Target, acyl carrier protein from Bacillota: MLAKLKEIIASIMKIDVSGITEASRLKEDLKADSLDKINMLMALEEAYDIEMDEDEALAFKTVGDVVEYLAKEL

Starting nanobody, numbered sequentially along the chain: QVQLVESGGGLVQAGDSLTLSCAASGRTDNVKAVGWFRQHPGKEREFVASIRVKNGRTYYADSVKGRFTISRDDVKNMVYLQMNSLKPEDTAVYYCAAFELLLTGGTVYSYYYWGQGTQVTVSS

Predicted structure:
């Protein structure tokens, strides 16, 4: 789960996958804006064949929040 | 490949309204969102607005919220940007953009396709 999530984040943000951890803050550490978060959401929906709540996704603060959400939905 | 063609740019006065159009053609089945970016002279492109194909939900940059409205005509494959209460700082080249996702071999690939851009100039 975490490895696949890190690859998706790295692809969307155009950053190196190394250095992404569950503690990484989406805005402050990874510099993700709202569009980046929605693009990540769409990529996660495609990768896992799920529907995500857009308002909950925009409220995520860390990579760990995303892991926690996916663990509940999968 | 998706092709995007913008139109509707021009010179207007502060306070005026203007509608931009984006025609999408070609292969559109992997397009997940269509939107608008703009590029001020000497700056990088910045996000303006986007609309999700799946559910029609819209997203706006804070600088245009309440003034700009994005909409989509699914039948015509057209996306529109209604720009109201235009300001000189809205002066930029506006680009239509399509965000595509492709799942192949268990990997998700993402790509933006861009139009050629249309100039919007707002004089004071």
């Amino acid at each position: 789960m975490l490895a696949k999530l890190k690859e998706i984040i790295a692809s969307i943000m155009k950053i190196d996958v190394s250095g992404i951890t569950e503690a990484s803050r989406l805005k402050e550490d990874l510099k993700a804006d709202s569009l980046d978060k929605i693009n990540m959401l769409m990529a996660l929906e495609e990768a896992y064949d799920i529907e995500m709540d857009e308002d909950e996704a925009l409220a995520f603060k860390t990579v760990g929040d995303v892991v926690e959400y996916l663990a509940k939905e999968l | 490949q998706v092709q995007l063609v913008e139109s509707g740019g021009g010179l207007v006065q502060a306070g005026d309204s203007l509608t931009l159009s984006c025609a999408a053609s070609g292969r559109t089945d992997n397009v997940k969102a269509v939107g608008w970016f703009r590029q001020h002279p000497g700056k990088e492109r910045e996000f303006v607005a986007s609309i999700r194909v799946k559910n029609g939900r819209t997203y706006y940059a804070d600088s245009v919220k309440g003034r700009f409205t994005i909409s989509r005509d699914d039948v015509k494959n057209m996306v529109y940007l209604q720009m109201n209460s235009l300001k000189p700082e809205d002066t930029a080249v506006y680009y239509c953009a399509a965000f595509e996702l492709l799942l192949t071999g268990g990997t998700v690939y993402s790509y933006y396709y861009w139009g050629q851009g249309t100039q919007v100039t707002v004089s004071s």

All structures and binding effects described here were predicted by computation, not measured.

## Variant 1: F99D

The binder carrying F99D was predicted to underperform the starting design, which remained the reference. In CDR3, F99 had rested against target N39 and M42, whereas aspartate hardly reached either. A short, charged side chain was probably a poor replacement for a ring covering methionine.

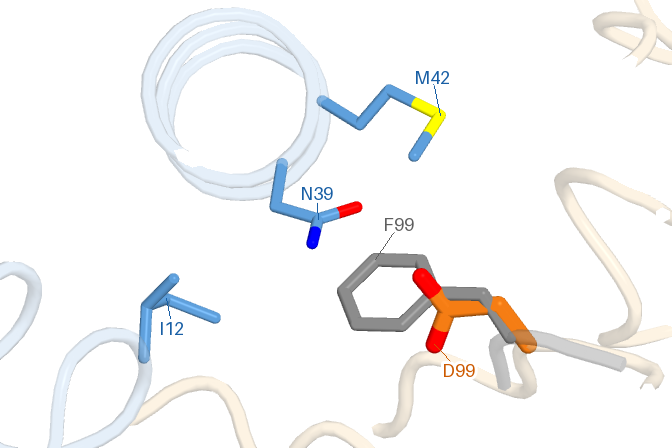
F99D near target I12, N39 and M42, with the old side chain gray, the new one orange and target residues blue. Throughout, dashed lines are the polar contacts of just the one model drawn; the description keeps to bonds found in a majority of the models.

## Variant 2: V108R

Given V108R, the variant was expected to bind far more weakly than the reference. The CDR3 valine had packed against target A43 and A47. Arginine kept only the A47 contact and brought its positive charge near target K4, suggesting both repulsion and poorer nonpolar packing.

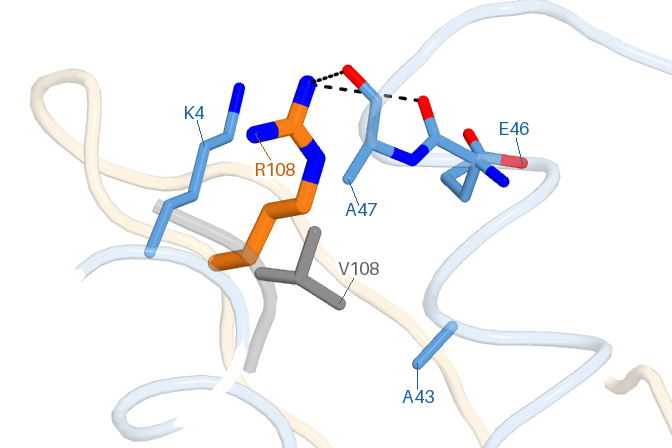
V108R with target K4, A43, E46 and A47.

## Variant 3: N30S/L103Y/S110N

N30S/L103Y/S110N helped predicted binding, and this variant became the reference. In CDR3, L103 had only grazed target E46, but tyrosine lay against K4, E46 and A47 and hydrogen-bonded to K4. Binder N110 replaced serine's marginal contacts with hydrogen bonds to target S11 and K14 and packing against I12. Binder V108 also shifted from target A47 to I8.

Position 30 in CDR1 made no lasting contact either way. The longer reach of the CDR3 substitutions was the likely benefit, though neither was isolated.

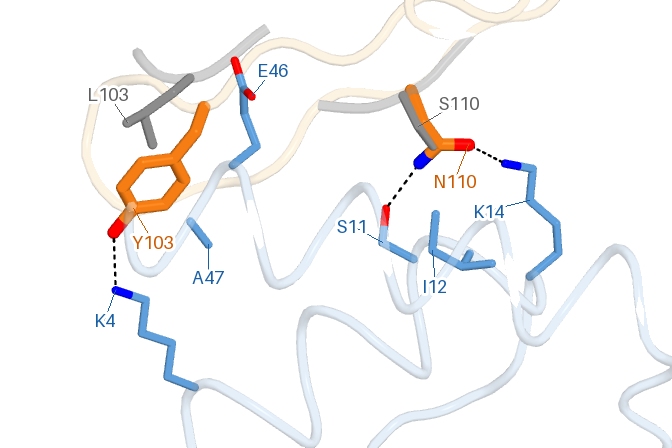
S110N and L103Y with target K4, S11, I12, K14, E46 and A47.

## Variant 4: R52P/Y103H/N110S

With R52P/Y103H/N110S, the target was predicted to be held more weakly than by the reference. Proline removed the salt bridges from R52 in CDR2 to target E45 and E54. In CDR3, H103 no longer reached target K4, and S110 kept only the hydrogen bond to target S11. Any of these losses could have contributed.

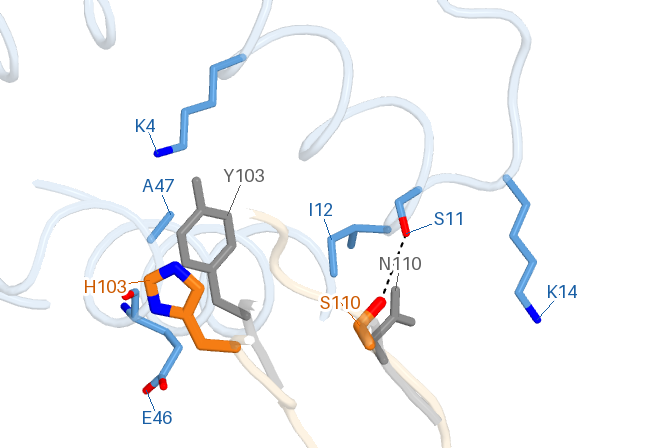
Y103H and N110S with target K4, S11, I12, K14, E46 and A47.

## Variant 5: V108L

The binder carrying V108L outperformed the reference in predicted binding and replaced it. Valine had touched target I8 and bonded through its backbone to S11, while leucine packed against target I12 and A43. The longer aliphatic side chain seemed to span this nonpolar patch better, outweighing the loss of binder K54's salt bridge to target E51 and binder Y103's hydrogen bond to target K4.

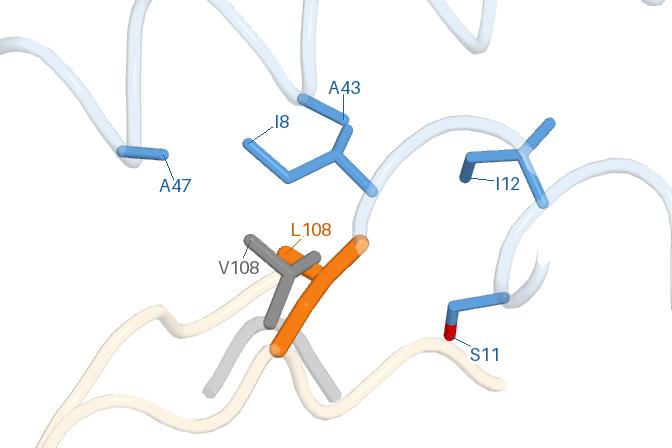
V108L with target I8, S11, I12, A43 and A47.

## Variant 6: A33V/Y59R/F99D

Given A33V/Y59R/F99D, binding was expected to fall far short of the reference. Previously, A33 in CDR1 had touched target M42, Y59 in CDR2 had engaged target I38 and E54, and binder F99 had covered target N39 and M42. The variant could not be placed reliably, so its contacts were unknown, although F99D had already been unfavorable alone.

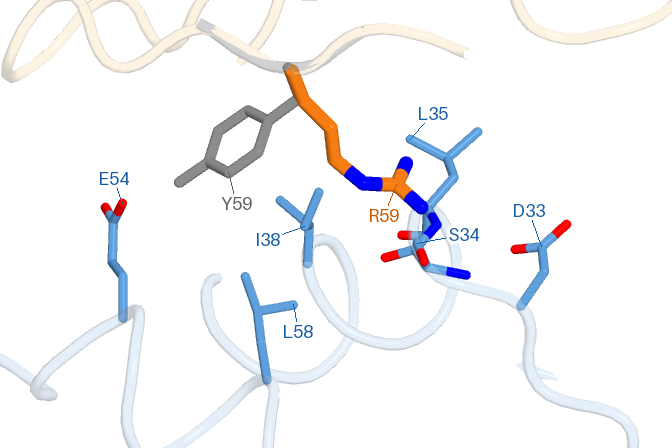
Y59R, overlaid on the earlier design's pose, with target D33, S34, L35, I38, E54 and L58.

## Variant 7: V31T

V31T made little difference to predicted binding, and the reference was kept. Neither side chain at this CDR1 position contacted the target consistently. New hydrogen bonds from binder L108 and N110 to target S11 brought no evident benefit.

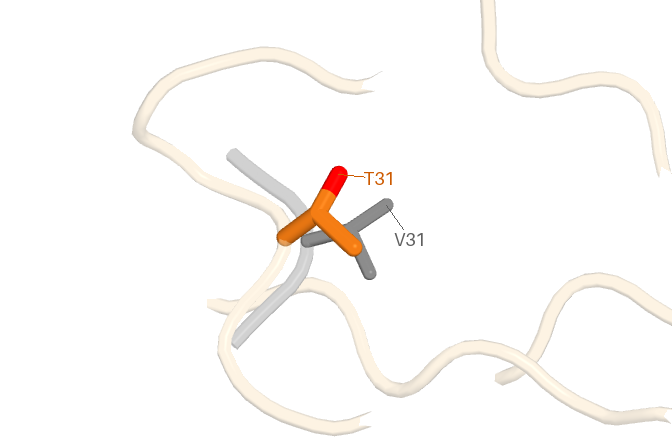
V31T, with no target residue close enough to draw.

## Variant 8: T104V

With T104V, the target was predicted to be held about as tightly as by the reference, which stayed unchanged. Neither residue at this CDR3 position made steady contact, which probably explained why exchanging a hydroxyl for a methyl mattered little.

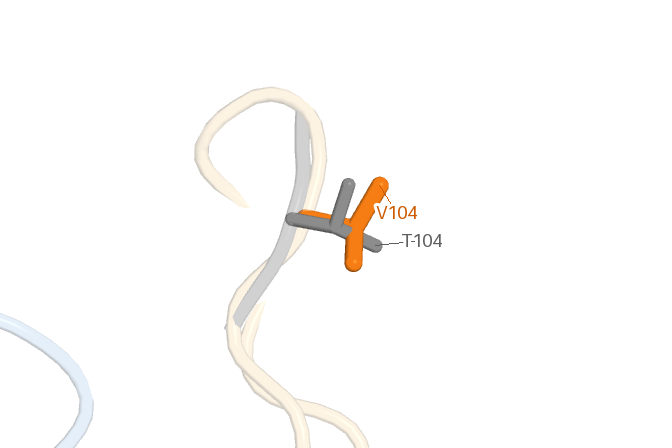
T104V, with no target residue near enough to show.

## Variant 9: F99H/L108F

The binder carrying F99H/L108F underperformed the reference in modelled binding. Binder H99 gained a hydrogen bond to target N39 but lost the packing against M42. Binder F108 kept target A43 but met S11 instead of I12. Both substitutions gave up a hydrophobic partner, so either could have been responsible.

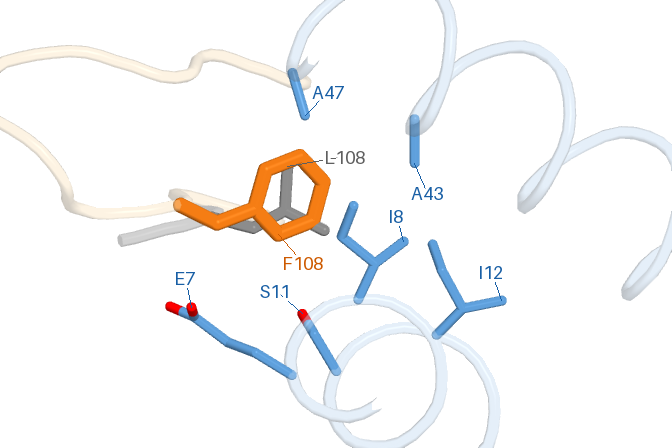
L108F with target E7, I8, S11, I12, A43 and A47.

## Variant 10: F99R/Y103F/Y112K

Given F99R/Y103F/Y112K, the variant was expected to bind far less well than the reference. These CDR3 substitutions put positive charges where F99 had covered target M42 and Y112 had hydrogen-bonded to target N39, and removed the hydroxyl of binder Y103. No dependable binding arrangement emerged, leaving the cause unresolved.

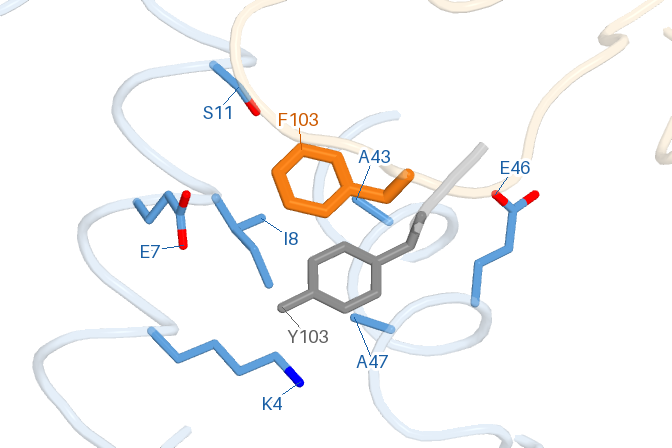
Y103F with target K4, E7, I8, S11, A43, E46 and A47.

## Variant 11: K32M/R57D

K32M/R57D hurt predicted binding relative to the reference. In CDR1, methionine could not keep K32's salt bridge to target E46. In CDR2, aspartate replaced R57's salt bridges to target E54 and D55 with a negative charge near E54, and binder N55 lost its hydrogen bond there. Together, the changes suggested that this acidic surface favored positive partners.

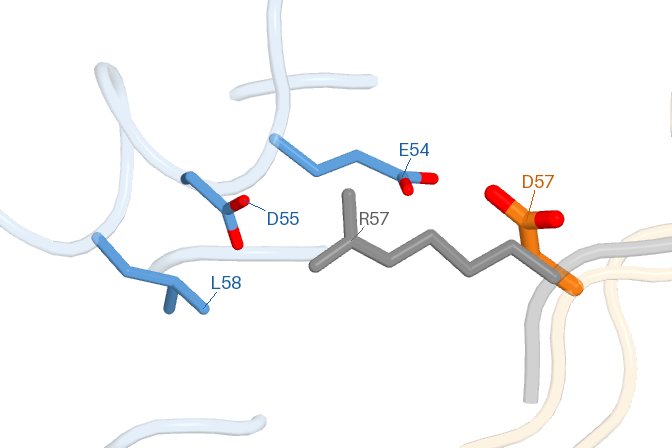
R57D with target E54, D55 and L58.

## Variant 12: A33F/R52S/N110V

With A33F/R52S/N110V, the predicted hold on the target was far weaker than the reference's. No trustworthy pose was obtained, so only the old contacts offered clues. Phenylalanine may have crowded target M42, serine could not reproduce binder R52's salt bridges, and valine lacked the amide with which binder N110 could bond to target S11.

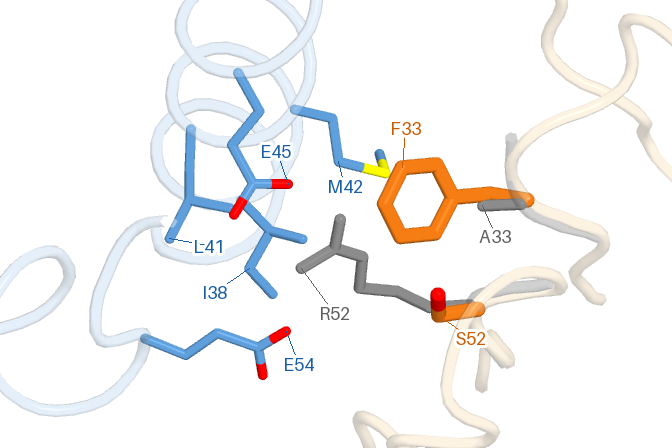
R52S and A33F, overlaid on the earlier design's pose, with target I38, L41, M42, E45 and E54.

## Variant 13: L108H

The binder carrying L108H was predicted to underperform the reference by a wide margin. Histidine still met target A43 but touched I8 in place of I12. Since packing persisted, the likelier problem was a rigid, polar ring on a patch suited to an aliphatic side chain.

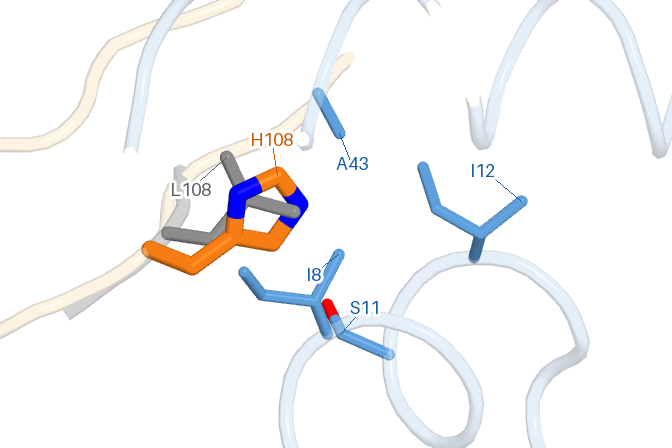
L108H with target I8, S11, I12 and A43.

## Variant 14: L102Y/Y112F

Given L102Y/Y112F, binding was expected to fall short of the reference. CDR3 position 102 only brushed target E46 with either residue, while binder F112 lacked the hydroxyl that had bonded to target N39. That lost bond was a plausible cause, but the substitutions were not tested separately.

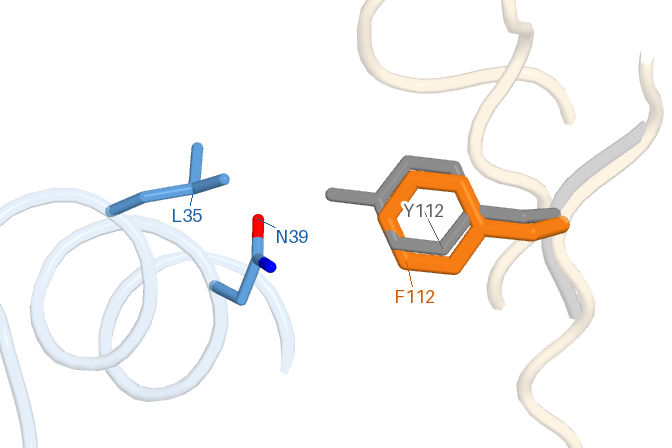
Y112F with target L35 and N39.

## Variant 15: V31T/L101V

V31T/L101V helped computed binding, and both substitutions passed into the new reference. In CDR3, L101 had packed against target M42 and A43. The smaller valine met target A43 and E46, while binder K32 gained contact with M42, perhaps using the freed space. Binder T31 still had no steady contact and had been neutral alone, pointing to L101V as the likely source of the gain.

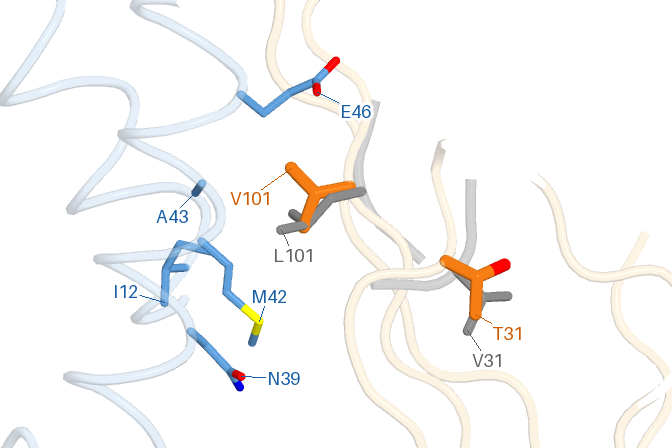
L101V and V31T with target I12, N39, M42, A43 and E46.

## Variant 16: Y103S

With Y103S, the target was predicted to be held far more weakly than by the reference. Tyrosine had covered target K4, E46 and A47 and bonded through its own backbone to E46. Serine made only glancing contact with E46, apparently being too small to replace the ring.

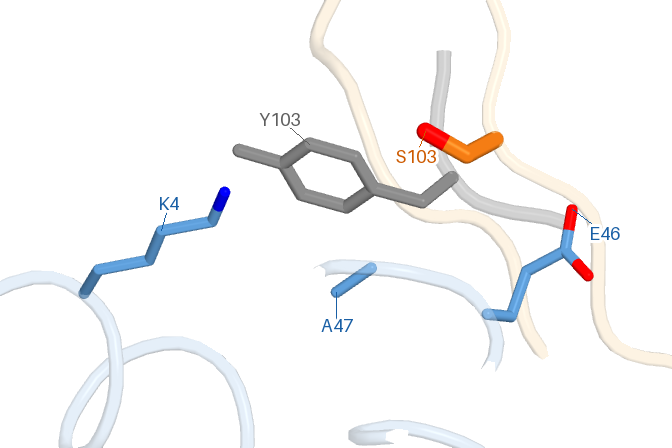
Y103S with target K4, E46 and A47.

## Variant 17: K32R/Y103F

The binder carrying K32R/Y103F greatly underperformed the reference in predicted binding. Binder R32 preserved lysine's contacts with target M42 and E46. Binder F103 kept tyrosine's packing, although its backbone no longer bonded to target E46. These modest changes did not explain so large a drop, and neither substitution could be singled out.

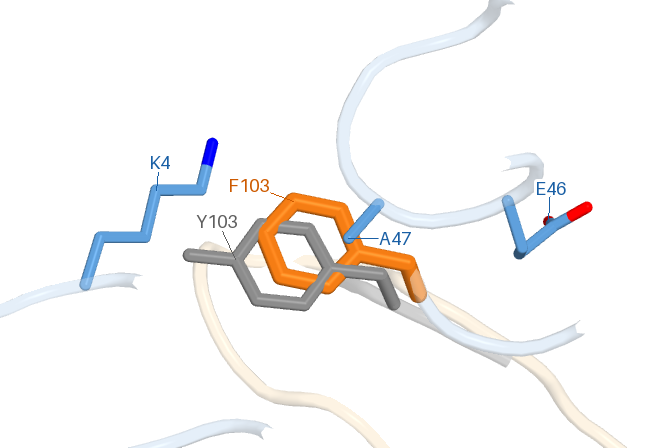
Y103F with target K4, E46 and A47.

## Variant 18: N55S/F99L/Y103T

Given N55S/F99L/Y103T, the variant was expected to trail far behind the reference in binding. It shortened the CDR2 side chain that had hydrogen-bonded to target E54 and removed the CDR3 rings that had covered target N39, M42, K4, E46 and A47. Lost aromatic packing may have contributed, but the pose was too uncertain to tell.

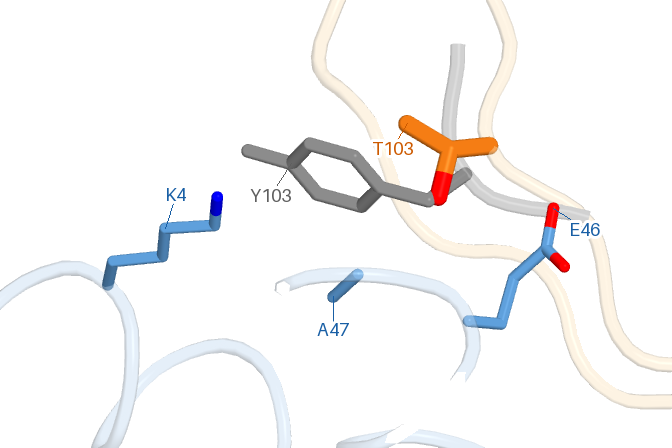
Y103T, overlaid on the earlier design's pose, with target K4, E46 and A47.

## Variant 19: A33V

A33V severely hurt predicted binding relative to the reference. Valine touched target M42 as alanine had, while binder Y103 lost its backbone hydrogen bond to target E46. The branched side chain may have disturbed a close fit, though the contacts alone did not account for the size of the effect.

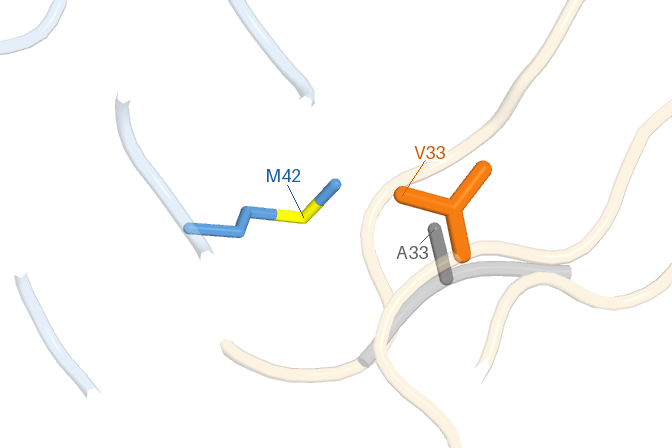
A33V with target M42.

## The resulting design

Variant 15 was the best overall. It carried N30S/V31T/L101V/L103Y/V108L/S110N and was predicted to bind far better than the starting nanobody, with a confidently modelled interface.

Final sequence: QVQLVESGGGLVQAGDSLTLSCAASGRTDSTKAVGWFRQHPGKEREFVASIRVKNGRTYYADSVKGRFTISRDDVKNMVYLQMNSLKPEDTAVYYCAAFEVLYTGGTLYNYYYWGQGTQVTVSS

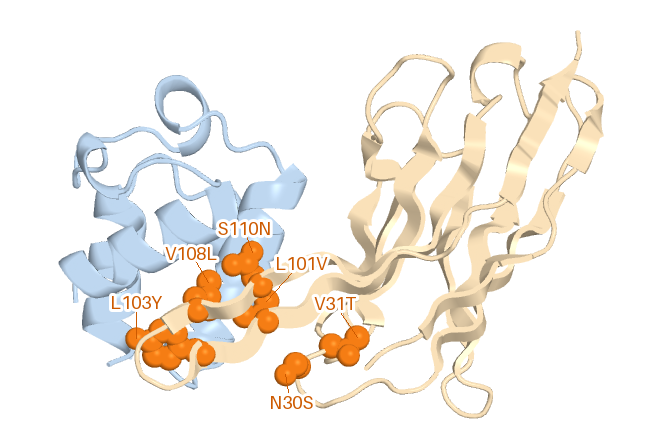
The final complex, with the target pale blue, the binder pale orange and side chains that differ from the start as orange spheres.

## What the predictions favored

On the target's helices, the predictions favored closely fitted nonpolar side chains: binder A33 and F99 against target M42, binder V101 against target A43, and binder L108 across target I8, I12 and A43. Binder Y103 extended the coverage over target K4, E46 and A47. Framework F37 and F47 met target L35 but were never varied.

Around that core, the favored design paired binder K32, R52, K54 and R57 with the acidic target residues E45, E46, E54 and D55. Hydrogen bonds joined binder N55 and Y59 to target E54, binder N110 to target S11, and binder Y112 to target N39. Support for these roles was less direct, coming from modelled contacts and combined substitutions.

The clearest things to avoid in the binder were extra bulk at 33, aspartate at 99, a small side chain at 103, and charged or polar residues at 108. The predictions also disfavored combinations that removed positive charges facing the target's acidic surface.